# A nanobody along the strand edge of a BppU domain

The surface this nanobody covers is an exposed strand, the loop that follows it, and a neighboring patch of mostly hydrophobic side chains. It belongs to a BppU N-terminal domain-containing protein from Dyadobacter, and the sequence here may be just one domain of that protein. All structures and binding effects below are predicted by computer, not measured in a lab.

The target: MPTSTTGPATGLDINVYRGDTMERFIQIKRNGVEEQLSDHQFRMQVRSASVVIIELTTDPNGGITFEQTPGGVLALVIDAAKMSTLNPGTYQFDMQQTYAVTGKVKTRFRGTCTITDDVTKPLS

The starting nanobody: EVQLVESGGGVVQPGGSLRLSCVASRITFSDHEVAWYRQTPGNQRDWLATILTEDIIVYADSVKGRFTVSRDNAKNTVYLQMNSLRPEDTALYYCRDENLGYWGQGTLVTVSS

Structure prediction before any mutation:
């Protein structure tokens, strides 16, 4: 397996039914130490090829919030109404962290989001 | 050949704490994604948390704030620190190497008053 630690984390797979609320809690550290996340901006795009299907941000009502208990954790939320508008399929995403003071941008992790449609079941 | 061995399970009262260990042999954990799951009789295994890197850990809603995952690369070990345990946390706990798909054998945690 690759031994590199210089790239973003990979392999996060989010599996969710179309129409369910998607919610994940992500602890983000810097060099193993808990980080004050509220000093940063976070942005996550879920894409089908070049098309952005969903964008989550730390802007107000942007779908990413800072948890206070415990600290150092992001809550990522896509509500059920928004989820119900999405086509089933597997999409790719990454999460970028931006330092407010310097504007430095770092991709922290990437992965896939699989949306499953369970609207109609086959007859036996 | 490759084995994941969980340990640290036991009986604890509600509100108590336990630390589970997942030790790998024949592979190096240090750059692998390692997850914790639990299973009660008659149910599917429930995902709890995954350590992607030392700096990125993802938690399920049911355990966030109560459980933490960490890694000690020198010991080739991933830990699950469980605090504020509740009777519904009673289960067989498994680790899994998500890169390779290997499971451990599980360690039993019982939370009873």
């Amino acid at each position: 397996m690759p031994t590199s630690t210089t790239g973003p984390a990979t392999g996060l797979d989010i599996n969710v039914y179309r129409g369910d609320t998607m919610e994940r809690f992500i602890q983000i550290k810097r060099n193993g130490v808990e980080e004050q996340l509220s000093d940063h901006q976070f942005r996550m795009q879920v894409r089908s090829a070049s098309v952005v299907i969903i964008e989550l941000t730390t802007d107000p009502n942007g779908g990413i919030t800072f948890e206070q208990t415990p600290g150092g954790v992001l809550a990522l939320v896509i509500d059920a109404a928004k989820m119900s508008t999405l086509n089933p399929g597997t999409y790719q995403f990454d999460m970028q962290q931006t330092y407010a003071v310097t504007g430095k941008v770092k991709t922290r992790f990437r992965g896939t989001c699989t949306i499953t449609d369970d609207v109609t079941k086959p007859l036996s | 050949e490759v084995q994941l061995v969980e340990s640290g399970g036991g009986v604890v009262q509600p509100g108590g704490s336990l630390r589970l260990s997942c030790v790998a042999s024949r592979i190096t954990f240090s750059d692998h994604e390692v997850a914790w799951y639990r299973q009660t009789p008659g149910n599917q295994r429930d995902w709890l948390a995954t350590i992607l890197t030392e700096d990125i850990i993802v938690y399920a809603d049911s355990v966030k704030g109560r459980f933490t995952v960490s890694r000690d690369n020198a010991k080739n070990t991933v830990y699950l620190q469980m605090n504020s345990l509740r009777p519904e946390d009673t289960a067989l706990y498994y680790c899994r190497d998500e890169n390779l798909g290997y499971w451990g054998q599980g360690t039993l945690v019982t939370v009873s008053s």

Residues are numbered sequentially along each chain, not by an antibody scheme. The binder's CDR2 lies alongside the target strand, forming backbone hydrogen bonds with the target's Phe25, Gln27 and Lys29. Each trial swaps binder residues in the working design, the best so far, and is ranked against it.

## The end of the paired strand and CDR1

Trial 1 is Y59D. The binder's Tyr59 pairs its backbone with the target's Phe25, and both leans on and hydrogen-bonds to the target's Gln27. The variant ranks far lower. No reliable complex emerges, so there are no new contacts to read, but a small, charged side chain may be a poor cover for this stretch of strand.

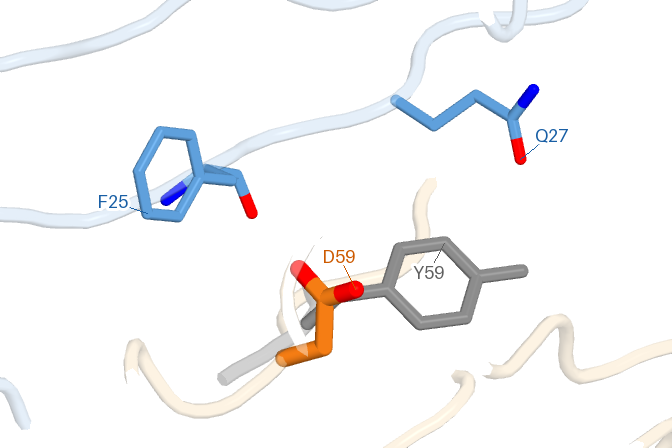
Y59D beside the target's Phe25 and Gln27, with the old side chain in gray, the new one in orange and target residues in blue. Dashes in these pictures mark polar contacts in a single prediction; the discussion ignores those that don't recur across predictions.

Trial 2, E33Q, moves to CDR1, where Glu33 rests against the target's Gly11 and hydrogen-bonds to its backbone. This one ranks higher and becomes the working design. Gln33 bonds to the backbone of the target's Thr10 instead, while the binder's Asp55 loses a salt bridge to the target's Arg108. A neutral amide probably suits this spot because it can donate as well as accept hydrogen bonds, with no charge to bury.

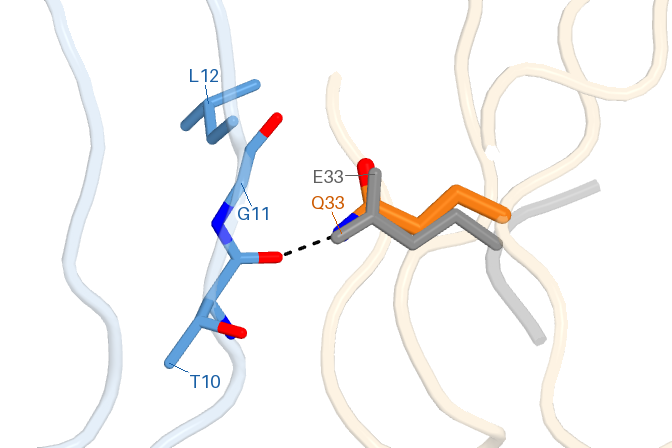
E33Q near the target's Thr10, Gly11 and Leu12.

## Around the CDR2 turn

Trial 3 is D55E. The binder's Asp55 pairs with the backbone of the target's Lys29, nestles against Lys29, Arg30 and Asn31, and hydrogen-bonds to the backbone of Asn31 and Gly32. The swap ranks lower. Glu55 keeps the Lys29 contacts and reaches the target's Arg108 for a salt bridge, but lets go of the rest of the loop. The extra carbon seems to carry the carboxylate past its backbone partners.

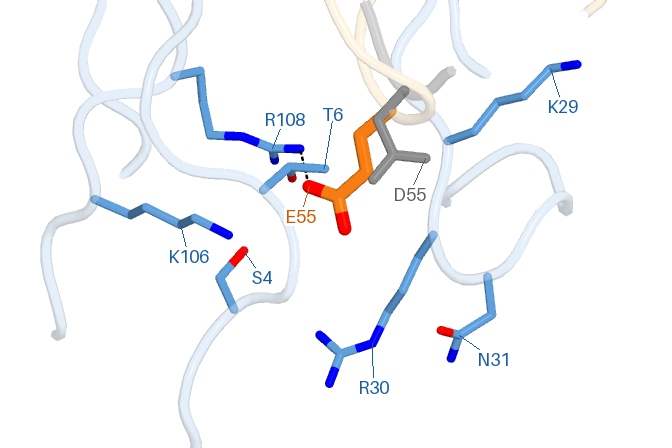
D55E among the target's Lys29, Arg30, Asn31 and Arg108.

In trial 4, L52G+D55R, that same loop-binding Asp55 changes along with Leu52, which sits against the target's Ala9 and Leu12. The pair ranks far lower, and its binding position is too uncertain to interpret. Glycine removes a hydrophobic contact and arginine brings positive charge toward the target's Lys29 and Arg108, so either could be responsible.

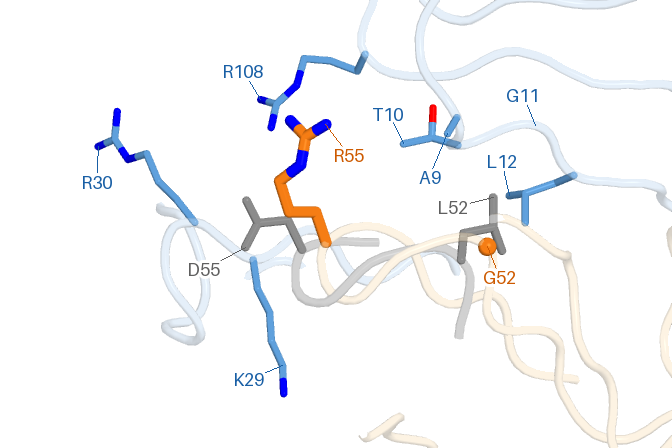
L52G+D55R with the target's Ala9, Leu12, Lys29 and Arg108.

Trial 5 is L52V+Y59F. The binder's Leu52 touches the target's Ala9 and Leu12, while Tyr59, in the current working design, contributes only its backbone pairing with the target's Phe25. The ranking is about level, and the working design stays. Val52 just grazes the target's Ala9, Thr10 and Leu12, and Phe59 keeps the pairing. Unless the swaps offset each other, both the full length of leucine and the tyrosine hydroxyl look dispensable.

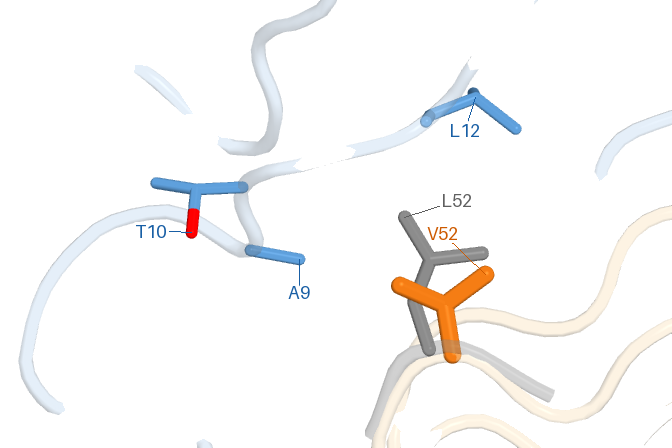
L52V facing the target's Ala9, Thr10 and Leu12.

## The middle of the paired strand

Trial 6, V58Y, replaces a binder valine that lies against the target's Leu12, Arg24 and Ile26. It ranks lower. Tyr58 keeps those neighbors and adds a hydrogen bond to Arg24, so the contacts do not explain the drop. The ring may be awkwardly large here.

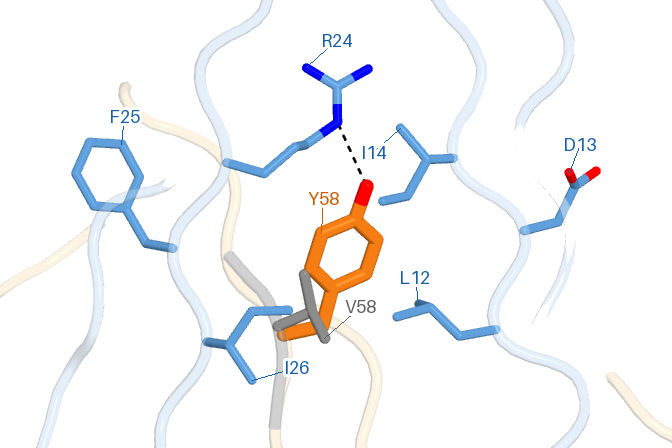
V58Y with the target's Leu12, Arg24 and Ile26.

Next door, trial 7 is I57M. The binder's Ile57 pairs with the backbone of the target's Gln27 and rests on that residue. The variant ranks about the same and is not kept. Met57 preserves both interactions and also touches the target's Lys29, suggesting that a flexible aliphatic chain fits without offering an advantage.

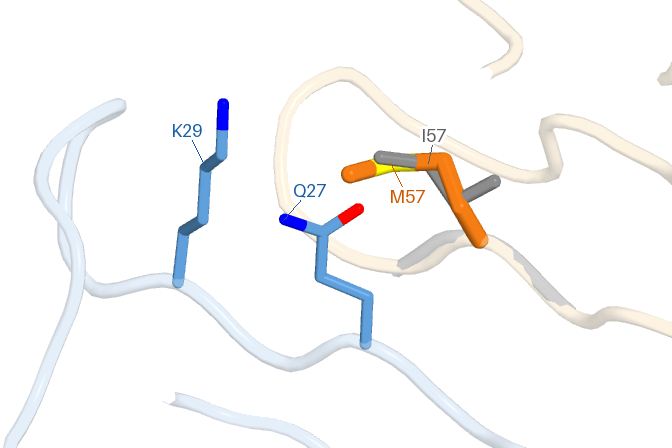
I57M beside the target's Gln27 and Lys29.

## Facing the target's loops

Trial 8 is T53S+D55Y, changing the binder's Thr53, which touches the target's Ala9, and Asp55, which holds the loop from Lys29 to Gly32. The result ranks far lower. Tyr55 retains only the Lys29 contacts, Ser53 hardly reaches Ala9, and the binder's Ile56 loses Ala9 too. Both target loops appear less well held, though the swaps cannot be judged separately.

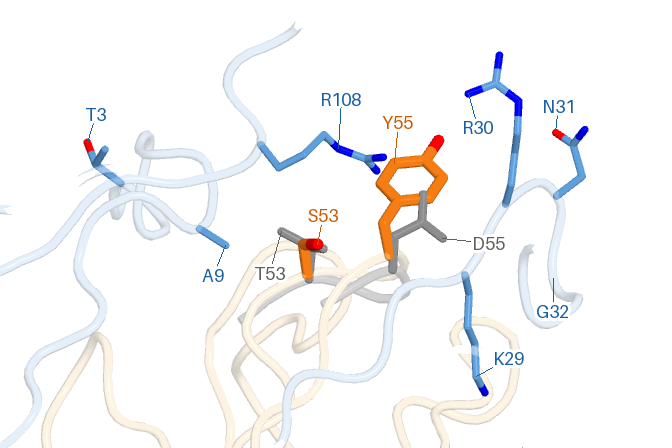
T53S+D55Y near the target's Ala9, Lys29, Asn31 and Gly32.

Trial 9, D55G, removes the binder side chain that reaches the backbone of the target's Asn31 and Gly32. This ranks far lower. Gly55 keeps only its backbone pairing with the target's Lys29, and the binder's Thr53 slips off the target's Ala9. Backbone pairing is apparently not enough, and glycine's flexibility may also loosen the turn.

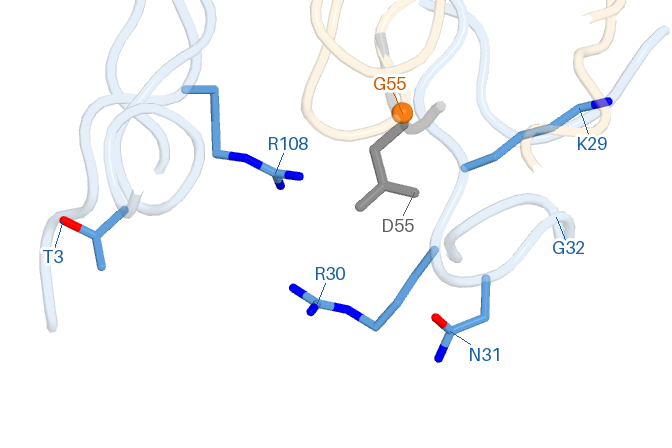
D55G with the target's loop from Lys29 to Gly32 and Arg108.

## Across the strand pairing

Trial 10 is V58I+Y59L. The binder's Val58 touches the target's Leu12, Arg24 and Ile26, and Tyr59 pairs with the target's Phe25. Together the swaps rank higher, and both join E33Q in the working design.

Ile58 lies against Leu12 alone, and Leu59 keeps the backbone pairing. Elsewhere, the binder's Gln33 bonds to the backbone of the target's Gly11, Asp55 regains its salt bridge to the target's Arg108, and the binder's Thr68 bonds to the target's Gln27, which the Ile57 side chain no longer rests on. The gain may come from a small reseating of the whole binder, and neither swap can take sole credit.

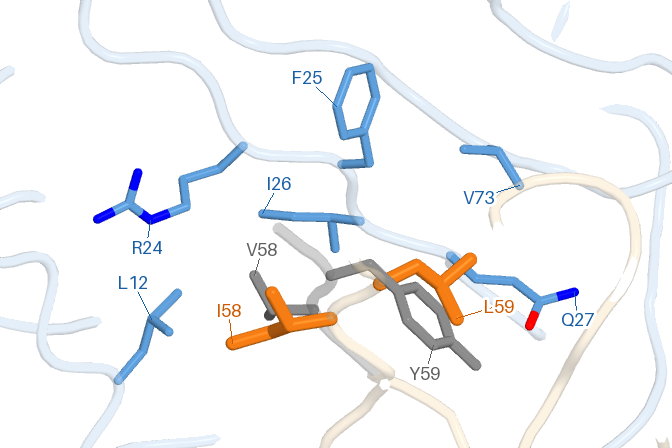
V58I+Y59L along the target's Leu12, Arg24, Phe25, Ile26 and Gln27.

## The hydrophobic patch and its neighbors

Trial 11 is D55E+I56V. The binder's Asp55 now holds both the target's loop and Arg108, while Ile56 fits among the target's Ala9, Ile28 and Phe109. The combination ranks far lower. Glu55 forms salt bridges with the target's Lys106 and Arg108 but again misses the backbone of Asn31 and Gly32. Val56 reaches only Phe109, and the binder's Gln33 loses its bond to the target's Gly11. Added charge pairing seems a poor trade for close fit.

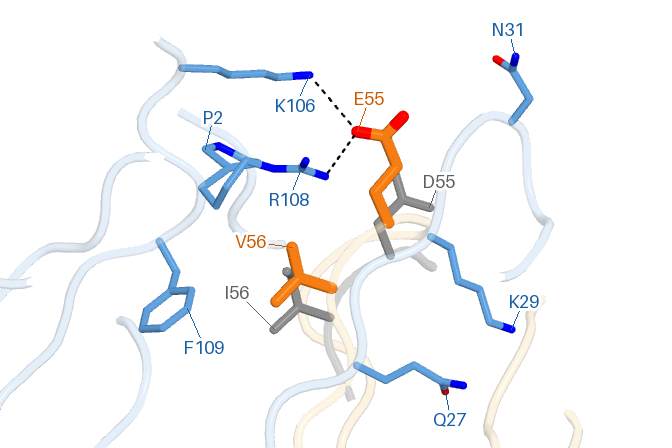
D55E+I56V with the target's Lys29, Lys106, Arg108 and Phe109.

Trial 12, Q33Y+E54Q, alters the binder's Gln33, bonded to the backbone of the target's Gly11, and Glu54, which touches the target's Asn31. It ranks lower. Gln54 still touches Asn31, whereas Tyr33 only brushes the target's Thr10, Gly11 and Leu12. The missing hydrogen bond is a plausible cause, but the charge removed at position 54 could also matter.

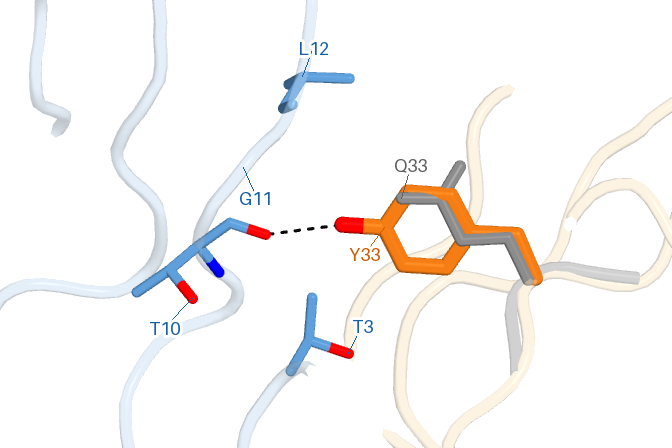
Q33Y near the target's Thr10, Gly11 and Leu12.

In trial 13, I56F puts a ring where the binder's Ile56 meets the target's Ala9, Ile28 and Phe109. The design ranks lower. Phe56 trades Ala9 for the target's Ile26, and the binder's Asp55 loses its salt bridge to the target's Arg108. The ring probably needs a different seat, disturbing its neighbor.

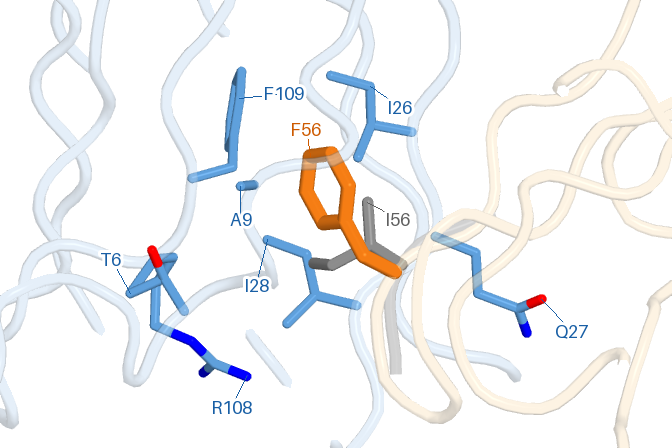
I56F among the target's Ala9, Ile26, Ile28, Arg108 and Phe109.

## The strand's side chains

Trial 14 is I57F. The binder's Ile57 pairs with the target's Gln27 and now leans on the target's Lys29. The swap ranks far lower. Phe57 keeps the pairing and touches both residues, but the binder's Asp55 loses contact with the target's Arg30 and Asn31, including the hydrogen bond to Asn31. A rigid ring may push the turn away where flexible methionine does not.

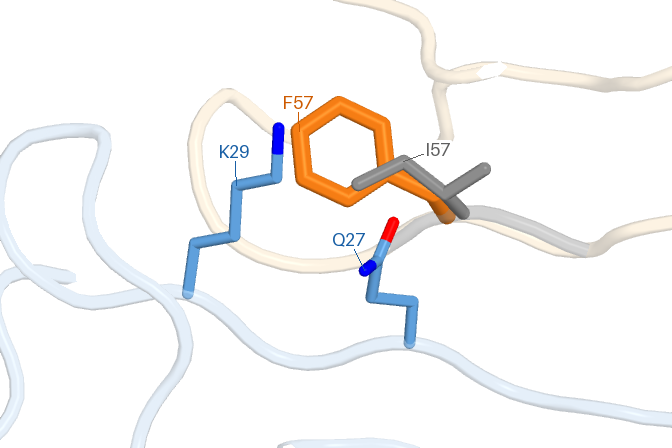
I57F beside the target's Gln27 and Lys29.

Trial 15, I58Y, replaces the binder isoleucine resting on the target's Leu12. It ranks lower. Tyr58 keeps Leu12 and adds contact and a hydrogen bond with the target's Arg24. As in trial 6, the contacts offer no explanation, but the repeat suggests a preference for a compact aliphatic residue.

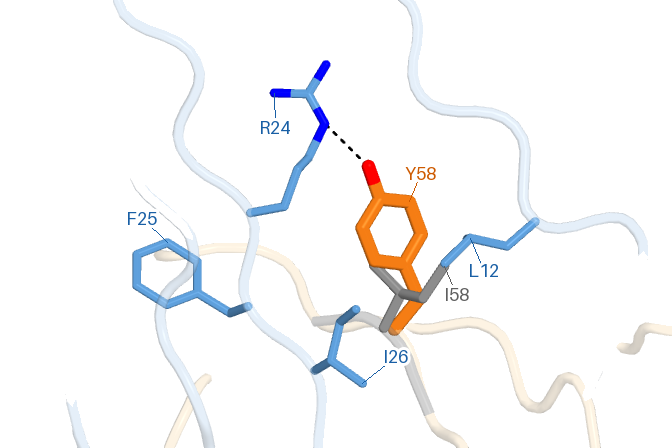
I58Y with the target's Leu12, Arg24, Phe25 and Ile26.

## Between the patch and the loop

Trial 16 is L52H+I56V. Both original binder residues touch the target's Ala9, with Leu52 also reaching Leu12 and Ile56 reaching Ile28 and Phe109. This pair ranks far lower, with no trustworthy docked structure. A polar ring and a shorter side chain may together leave the hydrophobic patch poorly covered.

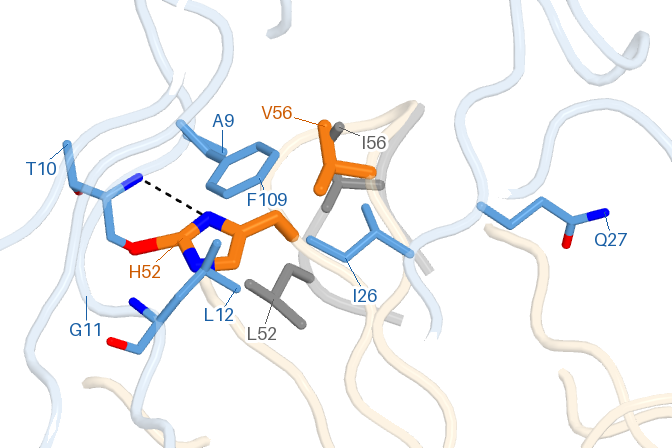
L52H+I56V near the target's Ala9, Leu12, Ile26 and Phe109.

Trial 17, D55N+L59Y, changes the binder's Asp55, which holds the target's loop and Arg108, and Leu59, which pairs with the target's Phe25. The variant ranks far lower. Asn55 keeps the hydrogen bonds to the loop but has no charge for the salt bridge. Tyr59 bonds to the target's Gln27, while the binder's Thr68 stops doing so. The lost charge may matter, though the return to tyrosine partly undoes trial 10 and clouds that reading.

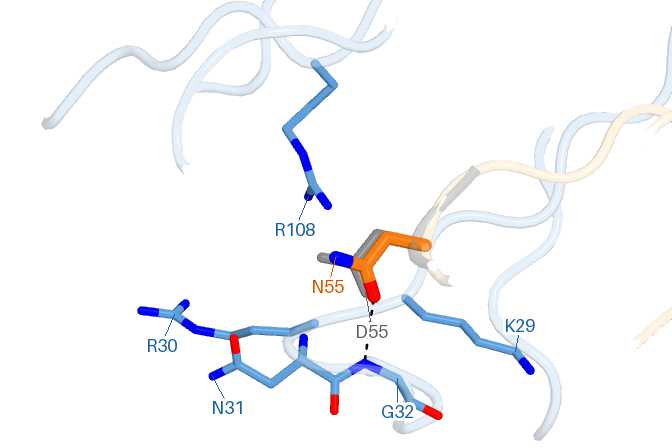
D55N with the target's loop from Lys29 to Gly32 and Arg108.

Trial 18 is I56L, exchanging the binder residue among the target's Ala9, Ile28 and Phe109 for its isomer. It ranks lower. Leu56 touches only Phe109, and the binder's Thr53 also loses Ala9. Since the size is unchanged, the site appears sensitive to where the side chain branches.

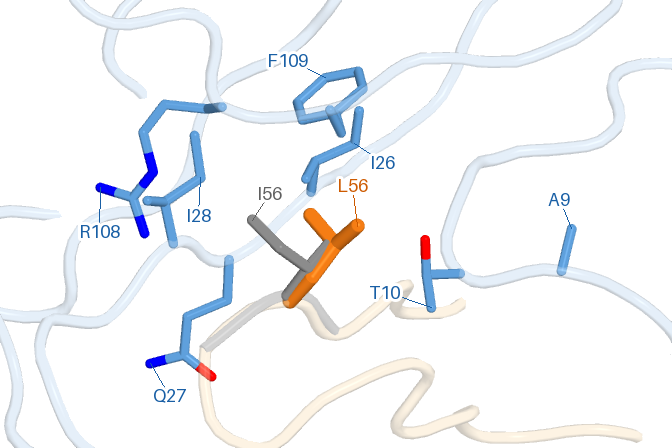
I56L among the target's Ala9, Ile28 and Phe109.

Trial 19 is E54Y+D55N. The binder's Glu54 touches the target's Asn31, and Asp55 binds that same loop and the target's Arg108. The design ranks far lower, and the prediction settles on no dependable arrangement. Removing both negative charges near a basic surface could explain this, as could the bulk of tyrosine.

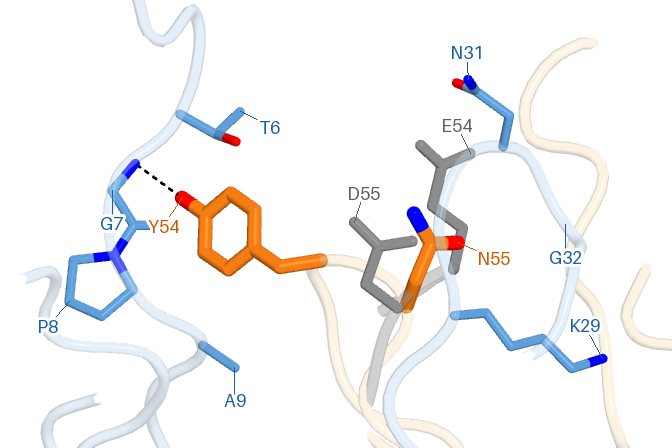
E54Y+D55N near the target's Ala9, Lys29, Asn31 and Gly32.

## What this target wants

The best design comes from trial 10 and carries E33Q+V58I+Y59L. It ranks far higher than the starting nanobody, and its interface is predicted with confidence.

Its sequence: EVQLVESGGGVVQPGGSLRLSCVASRITFSDHQVAWYRQTPGNQRDWLATILTEDIIILADSVKGRFTVSRDNAKNTVYLQMNSLRPEDTALYYCRDENLGYWGQGTLVTVSS

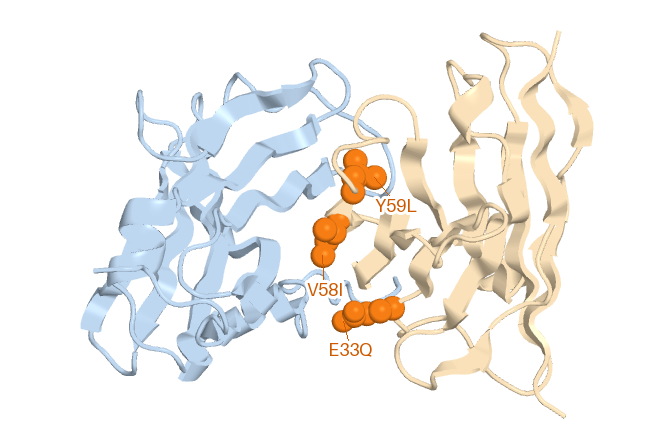
The final complex, with the target in pale blue, the binder in pale orange and the side chains that differ from the start as orange spheres.

The predictions favor a binder that pairs positions 55, 57 and 59 with the backbone of the target's Lys29, Gln27 and Phe25. At 55 they favor aspartate, short enough to hydrogen-bond into the loop at the target's Asn31 and Gly32 and charged to meet Arg108. At 56 they favor isoleucine, whose shape spans the target's Ala9, Ile28 and Phe109. Every design that changes either residue ranks lower.

Around that core, the modelled preference is for aliphatic side chains: leucine or perhaps valine at 52, isoleucine or methionine at 57, and isoleucine at 58 together with leucine at 59. Neutral glutamine is favored over glutamate at 33, facing the target's backbone at Thr10 and Gly11. The binder's Thr53 and Glu54 touch the target's Ala9 and Asn31, but neither is tested alone. The framework adds support, with Lys64 forming a salt bridge to the target's Glu67 and Thr68 bonding to the target's Gln27.

The predictions argue against aromatic rings at binder positions 56, 57 and 58, against aspartate at 59, and against giving up the close fit to the target's loop for a new salt bridge.